Designing a minibinder for a Jiangella DUF4913 protein

The site on this DUF4913 domain-containing protein from Jiangella posed a mixed chemical problem. Aromatic and aliphatic side chains lay among many arginines, so a binder had to cover nonpolar surface while accommodating long, flexible, positively charged neighbours. All structures here, and the effect of every sequence change, were computed by a predictive model rather than measured.

Target sequence: MSPVRWLDDPPVPLLDLDLAALEIAPRARIEPSGLCTAVPVVIGERSARPVRGQLAAWGRPRGERRWAYALVLWPDRREDDHGRLAWTWRWGWCAFDRRQLRRAHRSETVRGGSAYHEGISAAIRRAMPAGVDLTPRFDPTSGVDLPAGTELDGSPGGAP

Starting binder, 63 residues long: MTLKELLDKAEKKFEKEVKEGKPFADIKLDNVRYLKEQLEKGSDEEEIKDELEYIYDFPPEDD

Folding the sequences together gives this model.
Amino acid sequence: MSPVRWLDDPPVPLLDLDLAALEIAPRARIEPSGLCTAVPVVIGERSARPVRGQLAAWGRPRGERRWAYALVLWPDRREDDHGRLAWTWRWGWCAFDRRQLRRAHRSETVRGGSAYHEGISAAIRRAMPAGVDLTPRFDPTSGVDLPAGTELDGSPGGAP
Amino acid sequence: MTLKELLDKAEKKFEKEVKEGKPFADIKLDNVRYLKEQLEKGSDEEEIKDELEYIYDFPPEDD
Repeated sequence: MSPVRWLDDPPVPLLDLDLAALEIAPRARIEPSGLCTAVPVVIGERSARPVRGQLAAWGRPRGERRWAYALVLWPDRREDDHGRLAWTWRWGWCAFDRRQLRRAHRSETVRGGSAYHEGISAAIRRAMPAGVDLTPRFDPTSGVDLPAGTELDGSPGGAP
Repeated sequence: MTLKELLDKAEKKFEKEVKEGKPFADIKLDNVRYLKEQLEKGSDEEEIKDELEYIYDFPPEDD
């Protein structure tokens, strides 16, 4: 894999976790339609560059009580092999910590179209360890859509 | 109300929510129990109080 050239630093420190040593509680679900449900969040609110994204899972070391880690995804700018900038989904594990991560309020969320949901779904599948089941199982109570928390600024790649 | 009493109350609340199948209640319960362990070890009570408030707020039930 060639190195990815991200234009900006992440808004919070990303952790290099041993995923085999984690217990993972997935929150994201991906419907056959491609609609992604996850928890809308503000990442790095106290940083120089806060971003709005999604929390897809919690994690903890096996045998530990505290759910100390969160898998987050956000749109970010990267340079392709031809020097062109594009918005794409970036992801990483960070601390599940009140200073780094909070729930986005409904007014702070973005609504995405199908390209947004297809992009984030692909990113979530790449981010999750093998064997994590992201299909909705049955859930009559979920309403199945991401509520107002998935709206974008009008473009599938247009992050704040 | 003492911080221990607040944590005990939160634990009972989230134990009930786990039995009711409410989303996220299991994660909240685990993290409240972690905070109770930190209080017993004499960790900073203001930090514990702030983390307890965060647990109540996140992840939220849908508005």

The starting binder met the target mainly through its second and third helices and adjoining loops. Helix 2 lay along target Arg65, Arg66 and Trp67, and helix 3 along the target stretch from Phe96 to Arg103. Each trial was made from, and compared with, the best design so far, called the current lead.

Trial 1, D30K, gave a far poorer predicted binder than the start. Binder Asp30, in helix 2, had formed a salt bridge with target Arg60 and had both touched and hydrogen-bonded to target Trp67. The variant could not be placed reliably on the target. Lysine probably failed because it put a positive charge where the arginine had been paired with a negative one.

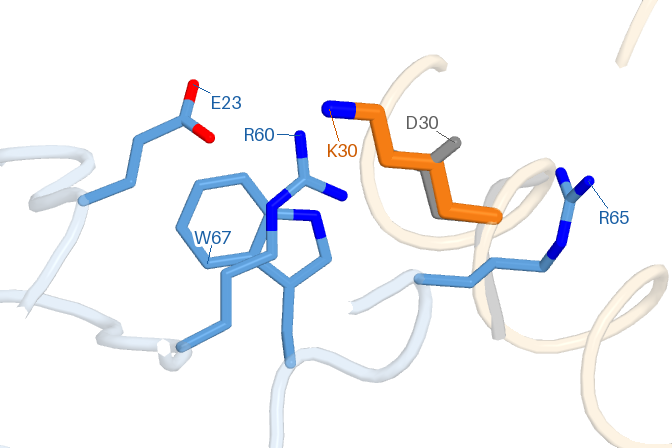
D30K laid onto the earlier pose, with the old side chain gray, the new one orange, and target Glu23, Arg60, Arg65 and Trp67 blue. In every panel, a dashed line is a polar contact in that particular model; some don't hold up in repeat predictions, and the text doesn't count them.

Trial 2 combined K13R with D26K and ranked higher than the start. Binder position 13, in helix 1, made no lasting contact as either residue. Binder Asp26, in helix 2, had made none either, whereas Lys26 rested against target Gly143 in a shifted pose. It also came near the like charge of target Arg60, so charge matching did not explain the gain. The new contact made D26K the likelier contributor, but neither replacement was tested alone. Both were carried forward in the current lead.

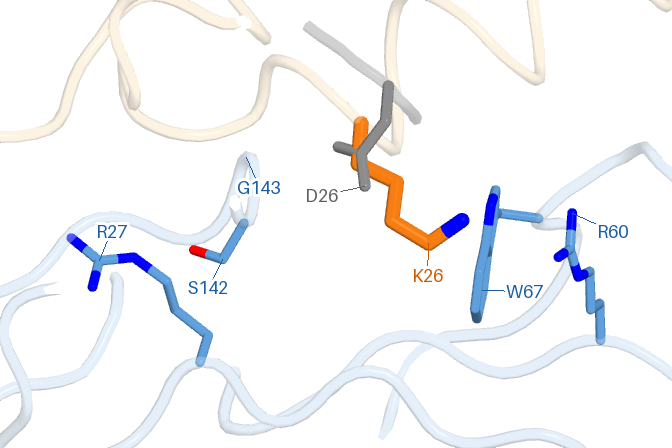
D26K, shown with target Arg27, Arg60, Trp67, Ser142 and Gly143.

In trial 3, Y34D and D62W together scored far below the current lead. Binder Tyr34, in helix 2, had lain against target Arg65 and Arg66; aspartate kept those contacts and added a salt bridge to Arg66. In the binder's tail, Asp62 had only grazed target Arg103 and Arg106, while Trp62 leaned on target Arg27, and the pose moved. The lost ring, the bulkier tail or both may have outweighed the new salt bridge.

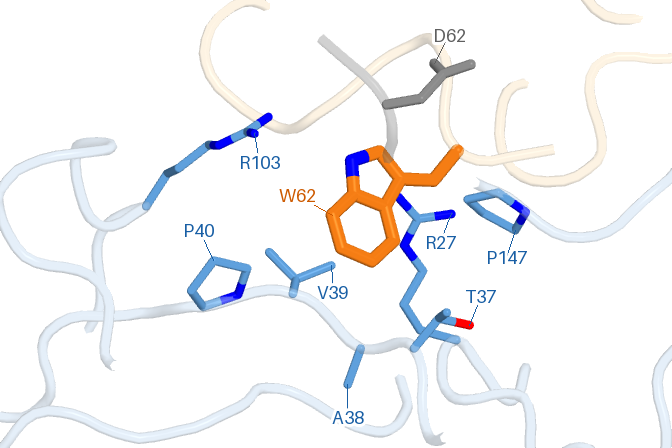
D62W near target Arg27, Val39, Pro40 and Arg103, with the old binder laid onto the new pose.

Trial 4, F24N, left the design far less likely to bind, by the model. Binder Phe24, in the loop before helix 2, had packed against target Val39 and Trp58, and no dependable pose emerged with asparagine. This lead apparently relied on the ring to cover those nonpolar side chains, which a small polar amide would do poorly.

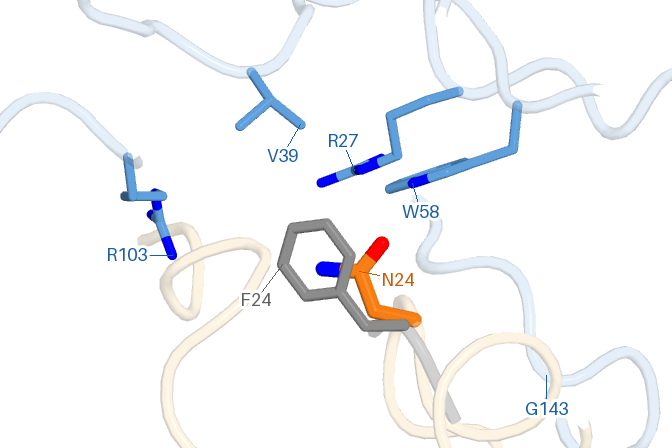
F24N laid onto the earlier pose, beside target Arg27, Val39, Trp58, Arg103 and Gly143.

The E37K replacement of trial 5 was predicted to diminish binding greatly. Binder Glu37, in helix 2, had lain against target Arg65 and formed a salt bridge with it. The variant's placement was uncertain, but reversing the charge plausibly turned attraction into repulsion, particularly with binder Arg33 already close to the same arginine.

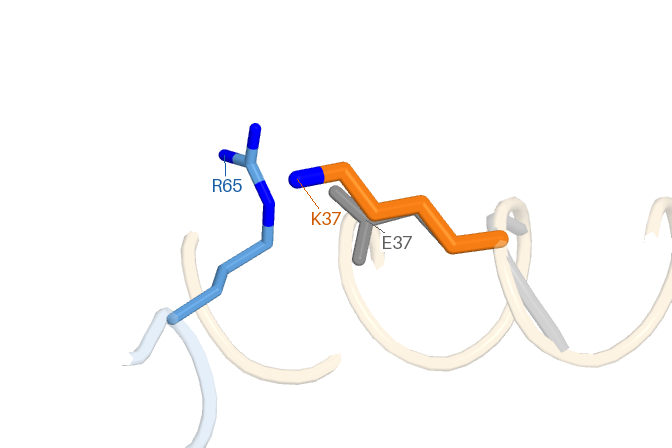
E37K laid onto the earlier pose, next to target Arg65.

Trial 6 paired F24N with D50E and ranked far lower than the current lead. Binder Asp50, in helix 3, had made a salt bridge with target Arg98, and binder Phe24 had covered target Val39 and Trp58. No trustworthy arrangement of the complex was found. Since F24N alone had done similar harm, the result said little about glutamate at position 50.

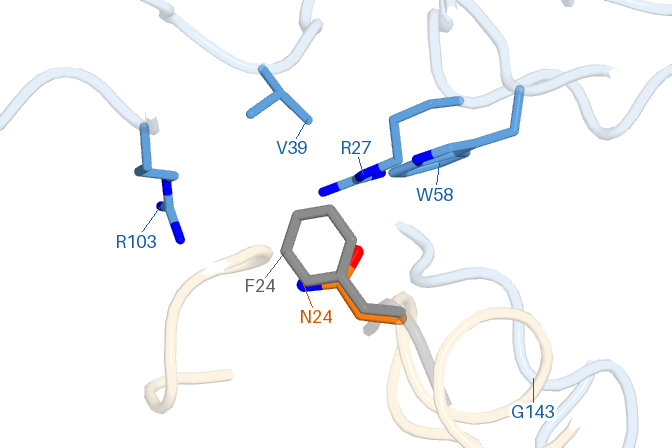
F24N from the paired variant, laid onto the earlier pose near target Arg27, Val39 and Trp58.

With N31M and P59L, trial 7 produced a much poorer predicted binder. Binder Asn31, in helix 2, had touched target Trp67 and hydrogen-bonded to its backbone, while the backbone of binder Pro59, just beyond helix 3, had bonded to target Arg103. The variant had no convincing pose. Methionine cannot reproduce the hydrogen bonding of an amide, which offered one explanation, but the two replacements were not separated.

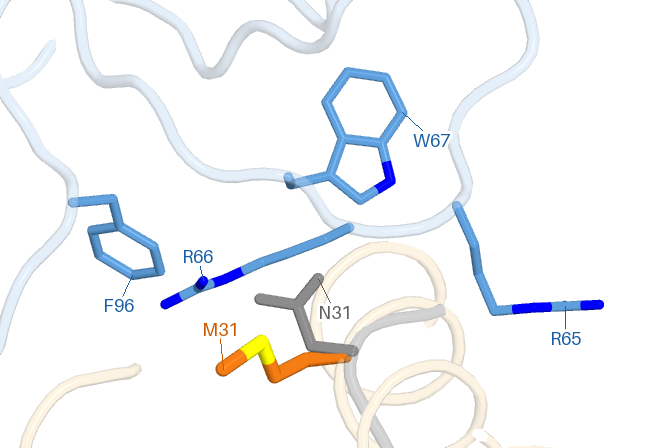
N31M laid onto the earlier pose, with target Arg65, Arg66, Trp67 and Phe96.

Trial 8, I27L with E61Y, scored below the current lead. At binder position 27, in helix 2, leucine touched target Trp58 and Trp67 as isoleucine had. In the binder's tail, Glu61 had scarcely reached target Arg103, whereas Tyr61 lay against target Arg27, Ala38, Val39 and Pro40 and made a backbone hydrogen bond to Arg27. The pose shifted, and binder Asp57 gained a backbone hydrogen bond to target Arg103. These added contacts did not explain the decline.

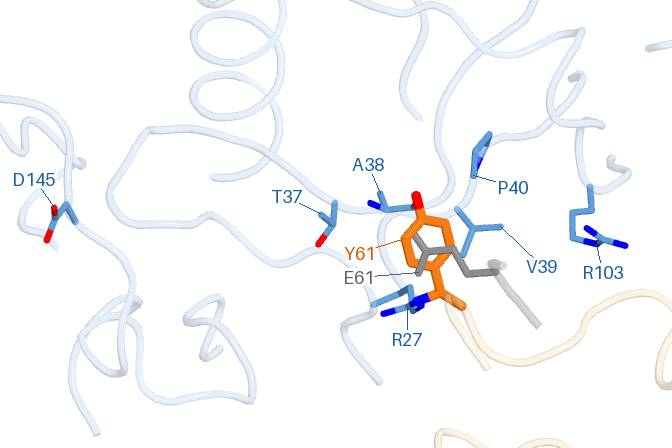
E61Y, shown with target Arg27, Ala38, Val39, Pro40 and Arg103.

Trial 9 tested D50E alone, and it ranked about level with the current lead. Glutamate kept the packing and salt bridge that binder Asp50 had made with target Arg98, and in a shifted pose binder Tyr54 gained contact with target Leu101. The flexible arginine seemed able to meet an acid of either length, which also pointed to F24N as the cause of the loss in trial 6. D50E was not kept.

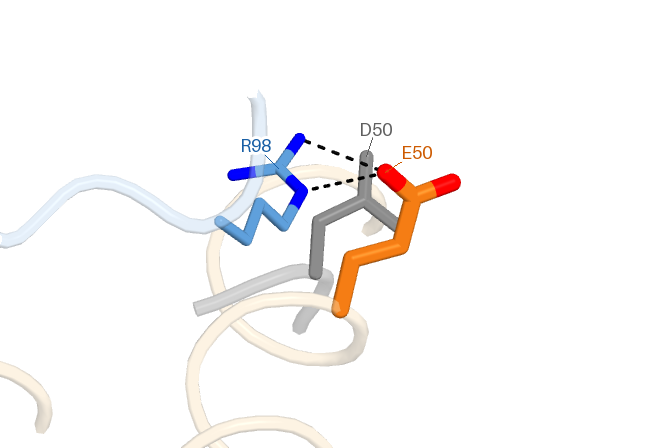
D50E beside target Arg98.

In trial 10, F58L made the design much less likely to bind, by the model. Binder Phe58, at the end of helix 3, had nestled among target Val39, Phe96, Arg102 and Arg103, and the leucine variant could not be positioned with confidence. Because leucine is also nonpolar, the size and flat face of the ring probably mattered as well.

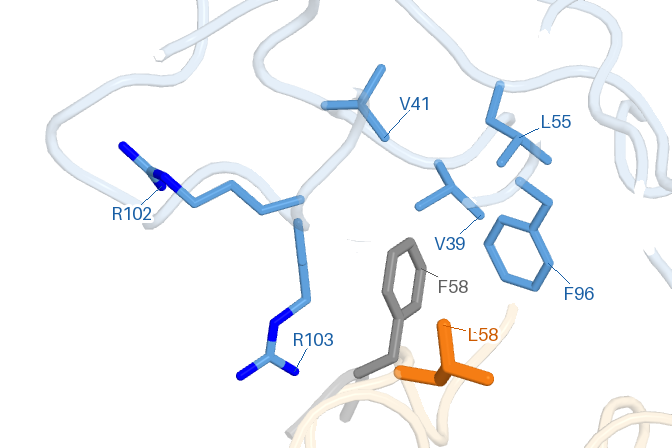
F58L among target Val39, Val41, Leu55, Phe96, Arg102 and Arg103.

Trial 11, P59F, was predicted to boost binding greatly. Binder Pro59 had offered a backbone hydrogen bond to target Arg103. Phe59 instead packed against target Trp58 and Phe96, and the backbone of binder Phe58 took up a bond to Arg103. The new ring probably covered aromatic surface that proline could not reach, and removing proline may also have freed the backbone. P59F joined K13R and D26K in the current lead.

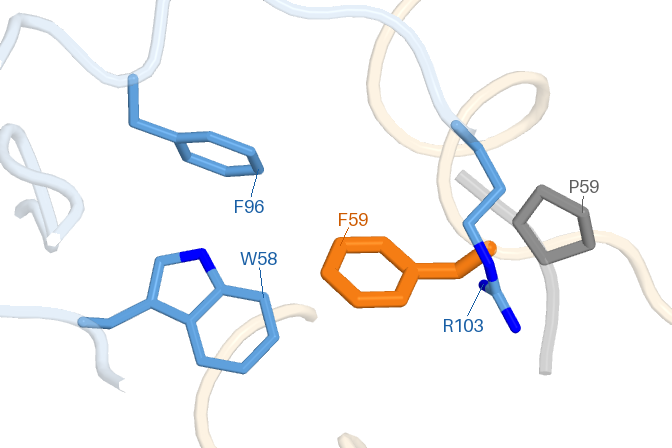
P59F, shown with target Trp58, Phe96 and Arg103.

The S43G replacement of trial 12 scored about the same as the current lead and was not retained. Binder position 43 lay in the loop between helices 2 and 3, where neither serine nor glycine held any persistent contact with the target.

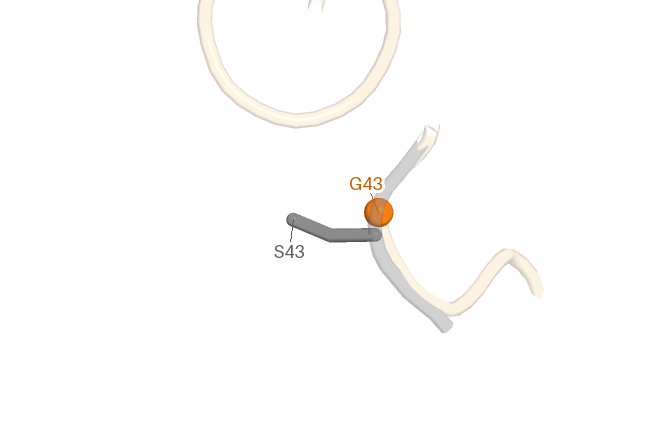
S43G, with no target residue close enough to be drawn.

Trial 13, Y34F, left predicted binding essentially unchanged. Phenylalanine lay against target Arg65 and Arg66 just as binder Tyr34 had, so the hydroxyl appeared dispensable. This fitted the idea that the ring was the useful part, although trial 3 had not isolated its loss. Tyrosine stayed.

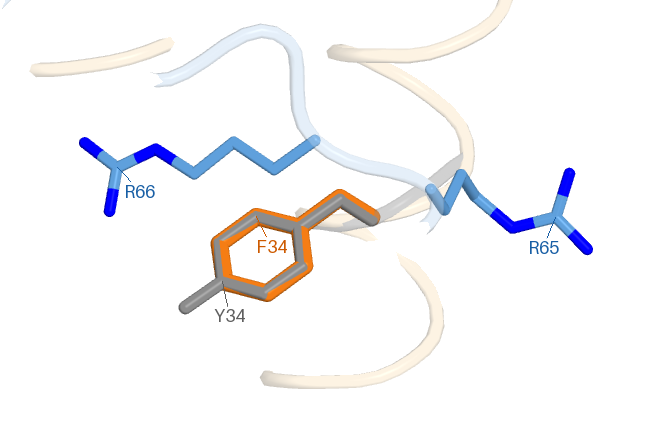
Y34F alongside target Arg65 and Arg66.

In trial 14, K22L ranked roughly even with the current lead. Binder position 22, in the loop before helix 2, only brushed target Thr141 and Ser142 with either side chain. It was presumably too peripheral for the loss of charge to matter, and lysine was kept.

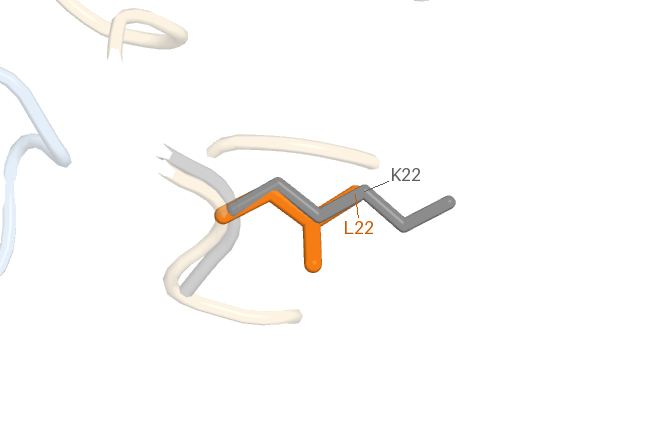
K22L, with no target residue near enough to appear.

Trial 15 joined K26H to Y54M and yielded a far poorer predicted binder. In the current lead, binder Lys26 touched target Trp67, Thr141 and Gly143, and the backbone of binder residues 24 to 26 hydrogen-bonded to Thr141. His26 only skimmed target Ala25 and Trp67, and those bonds disappeared. In helix 3, binder Met54 still touched target Phe96, Asp97 and Arg98, but lacked the hydrogen bonds that Tyr54 had made to the backbone of target Asp97 and Leu101. A new salt bridge from binder Glu53 to target Arg98 did not compensate. Either replacement could have been responsible.

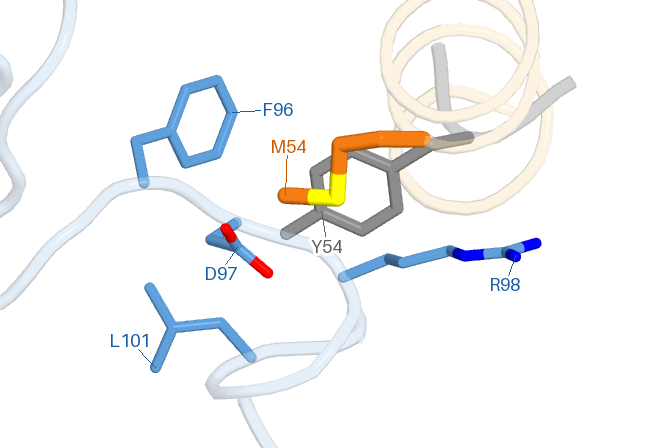
Y54M, shown with target Phe96, Asp97, Arg98 and Leu101.

Trial 16, F24N with Q38E, scored about level with the current lead. Binder Asn24 hydrogen-bonded to target Arg27, replacing the ring's packing against target Arg27, Val39 and Trp58. The backbone bonds to target Thr141 were lost, as was the contact of binder Lys26 with target Gly143. Binder position 38, in helix 2, had no stable contact before or after.

The contrast with trials 4 and 6 suggested that the value of Phe24 depended on the rest of the binder. Binder Phe59 now also covered target Trp58 and may have made the other ring expendable, though a contribution from Q38E could not be excluded. Neither replacement was carried forward.

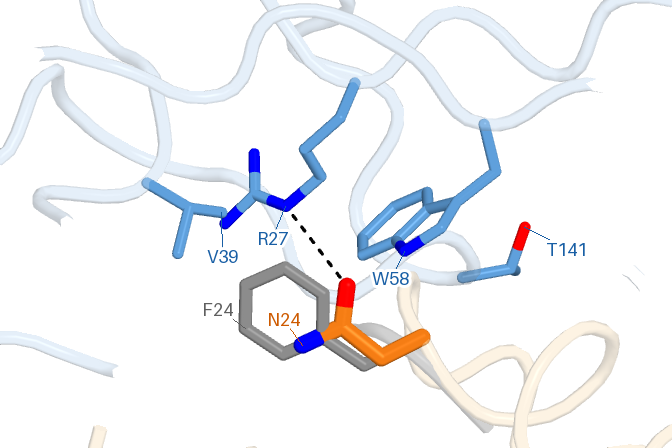
F24N, shown with target Arg27, Val39, Trp58 and Thr141.

I27Q, in trial 17, was predicted to diminish binding sharply. Binder Ile27 had sat against target Trp58, Trp67 and Thr141. Glutamine still reached the tryptophans and touched target Ala25, but the backbone bonds from binder Phe24 and Ala25 to Thr141 vanished. Since trial 16 had lost those bonds without evident cost, the likelier problem was a polar amide pressed against aromatic rings.

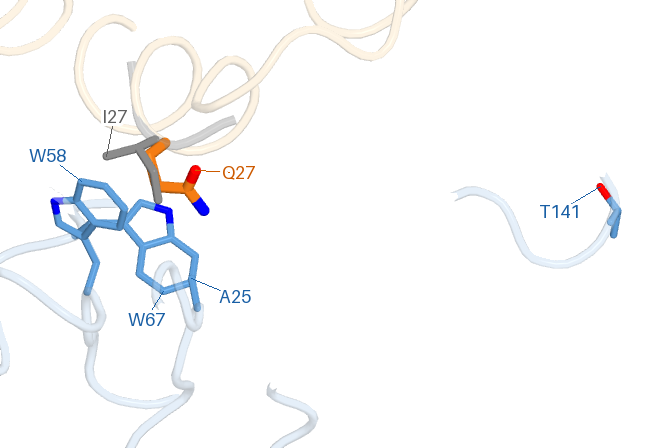
I27Q among target Ala25, Trp58, Trp67 and Thr141.

Trial 18 combined K26H with R33Y and ranked far lower than the current lead. Binder Tyr33, in helix 2, kept the contact that Arg33 had made with target Arg65 and removed the pairing of like charges. Binder His26 touched target Trp67 but no longer Thr141 or Gly143. The pose shifted, and binder Phe24 lost its hold on target Val39 and Thr141. Both variants containing K26H fared badly, which cast suspicion on histidine without isolating it.

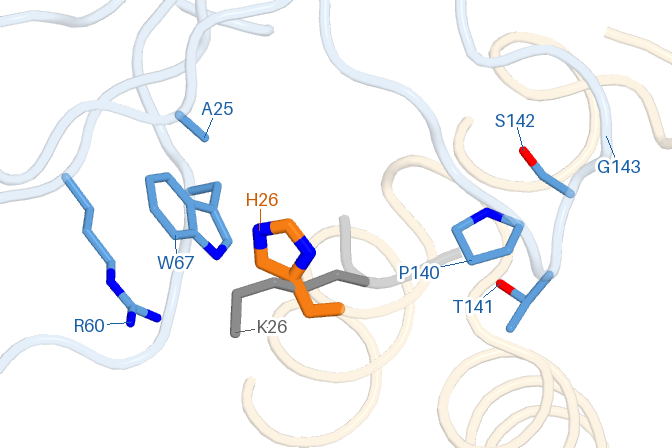
K26H, shown with target Ala25, Arg60, Trp67, Thr141 and Gly143.

The best design overall came from trial 11 and carried K13R, D26K and P59F. It was a far better predicted binder than the start, with a confidently modelled interface.

Final sequence: MTLKELLDKAEKRFEKEVKEGKPFAKIKLDNVRYLKEQLEKGSDEEEIKDELEYIYDFFPEDD

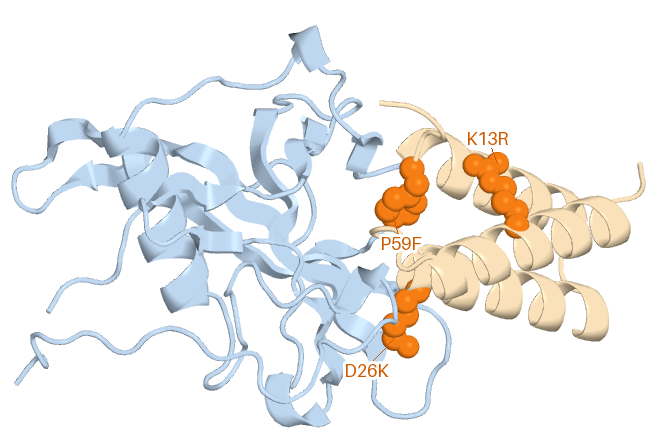
The whole final complex, with the target pale blue, the binder pale orange, and the K13R, D26K and P59F side chains as orange spheres.

The predictions favored aromatic rings at the end of helix 3 and just beyond it: binder Phe58 against target Val39, Val41, Leu55 and Phe96, and binder Phe59 against target Trp58 and Phe96. They also favored nonpolar isoleucine at binder position 27, beside target Trp58 and Trp67. Binder Phe24 mattered greatly before Phe59 was present, and apparently less afterwards. Around this core they favored acids facing arginines, with binder Asp30 at target Arg60, binder Glu37 at target Arg65, and either acid at binder position 50 for target Arg98. Binder Glu47 and Glu51 made further salt bridges but were never varied.

On the weaker evidence of paired replacements, the predictions favored keeping the binder's Lys26, the hydrogen-bonding side chains of Asn31 and Tyr54, and a ring at position 34, while large aromatics at positions 61 and 62 appeared only in poorer designs. The clearest things to avoid, by the model, were a positive charge at binder position 30 or 37, a polar side chain at 27, and a smaller aliphatic side chain at 58.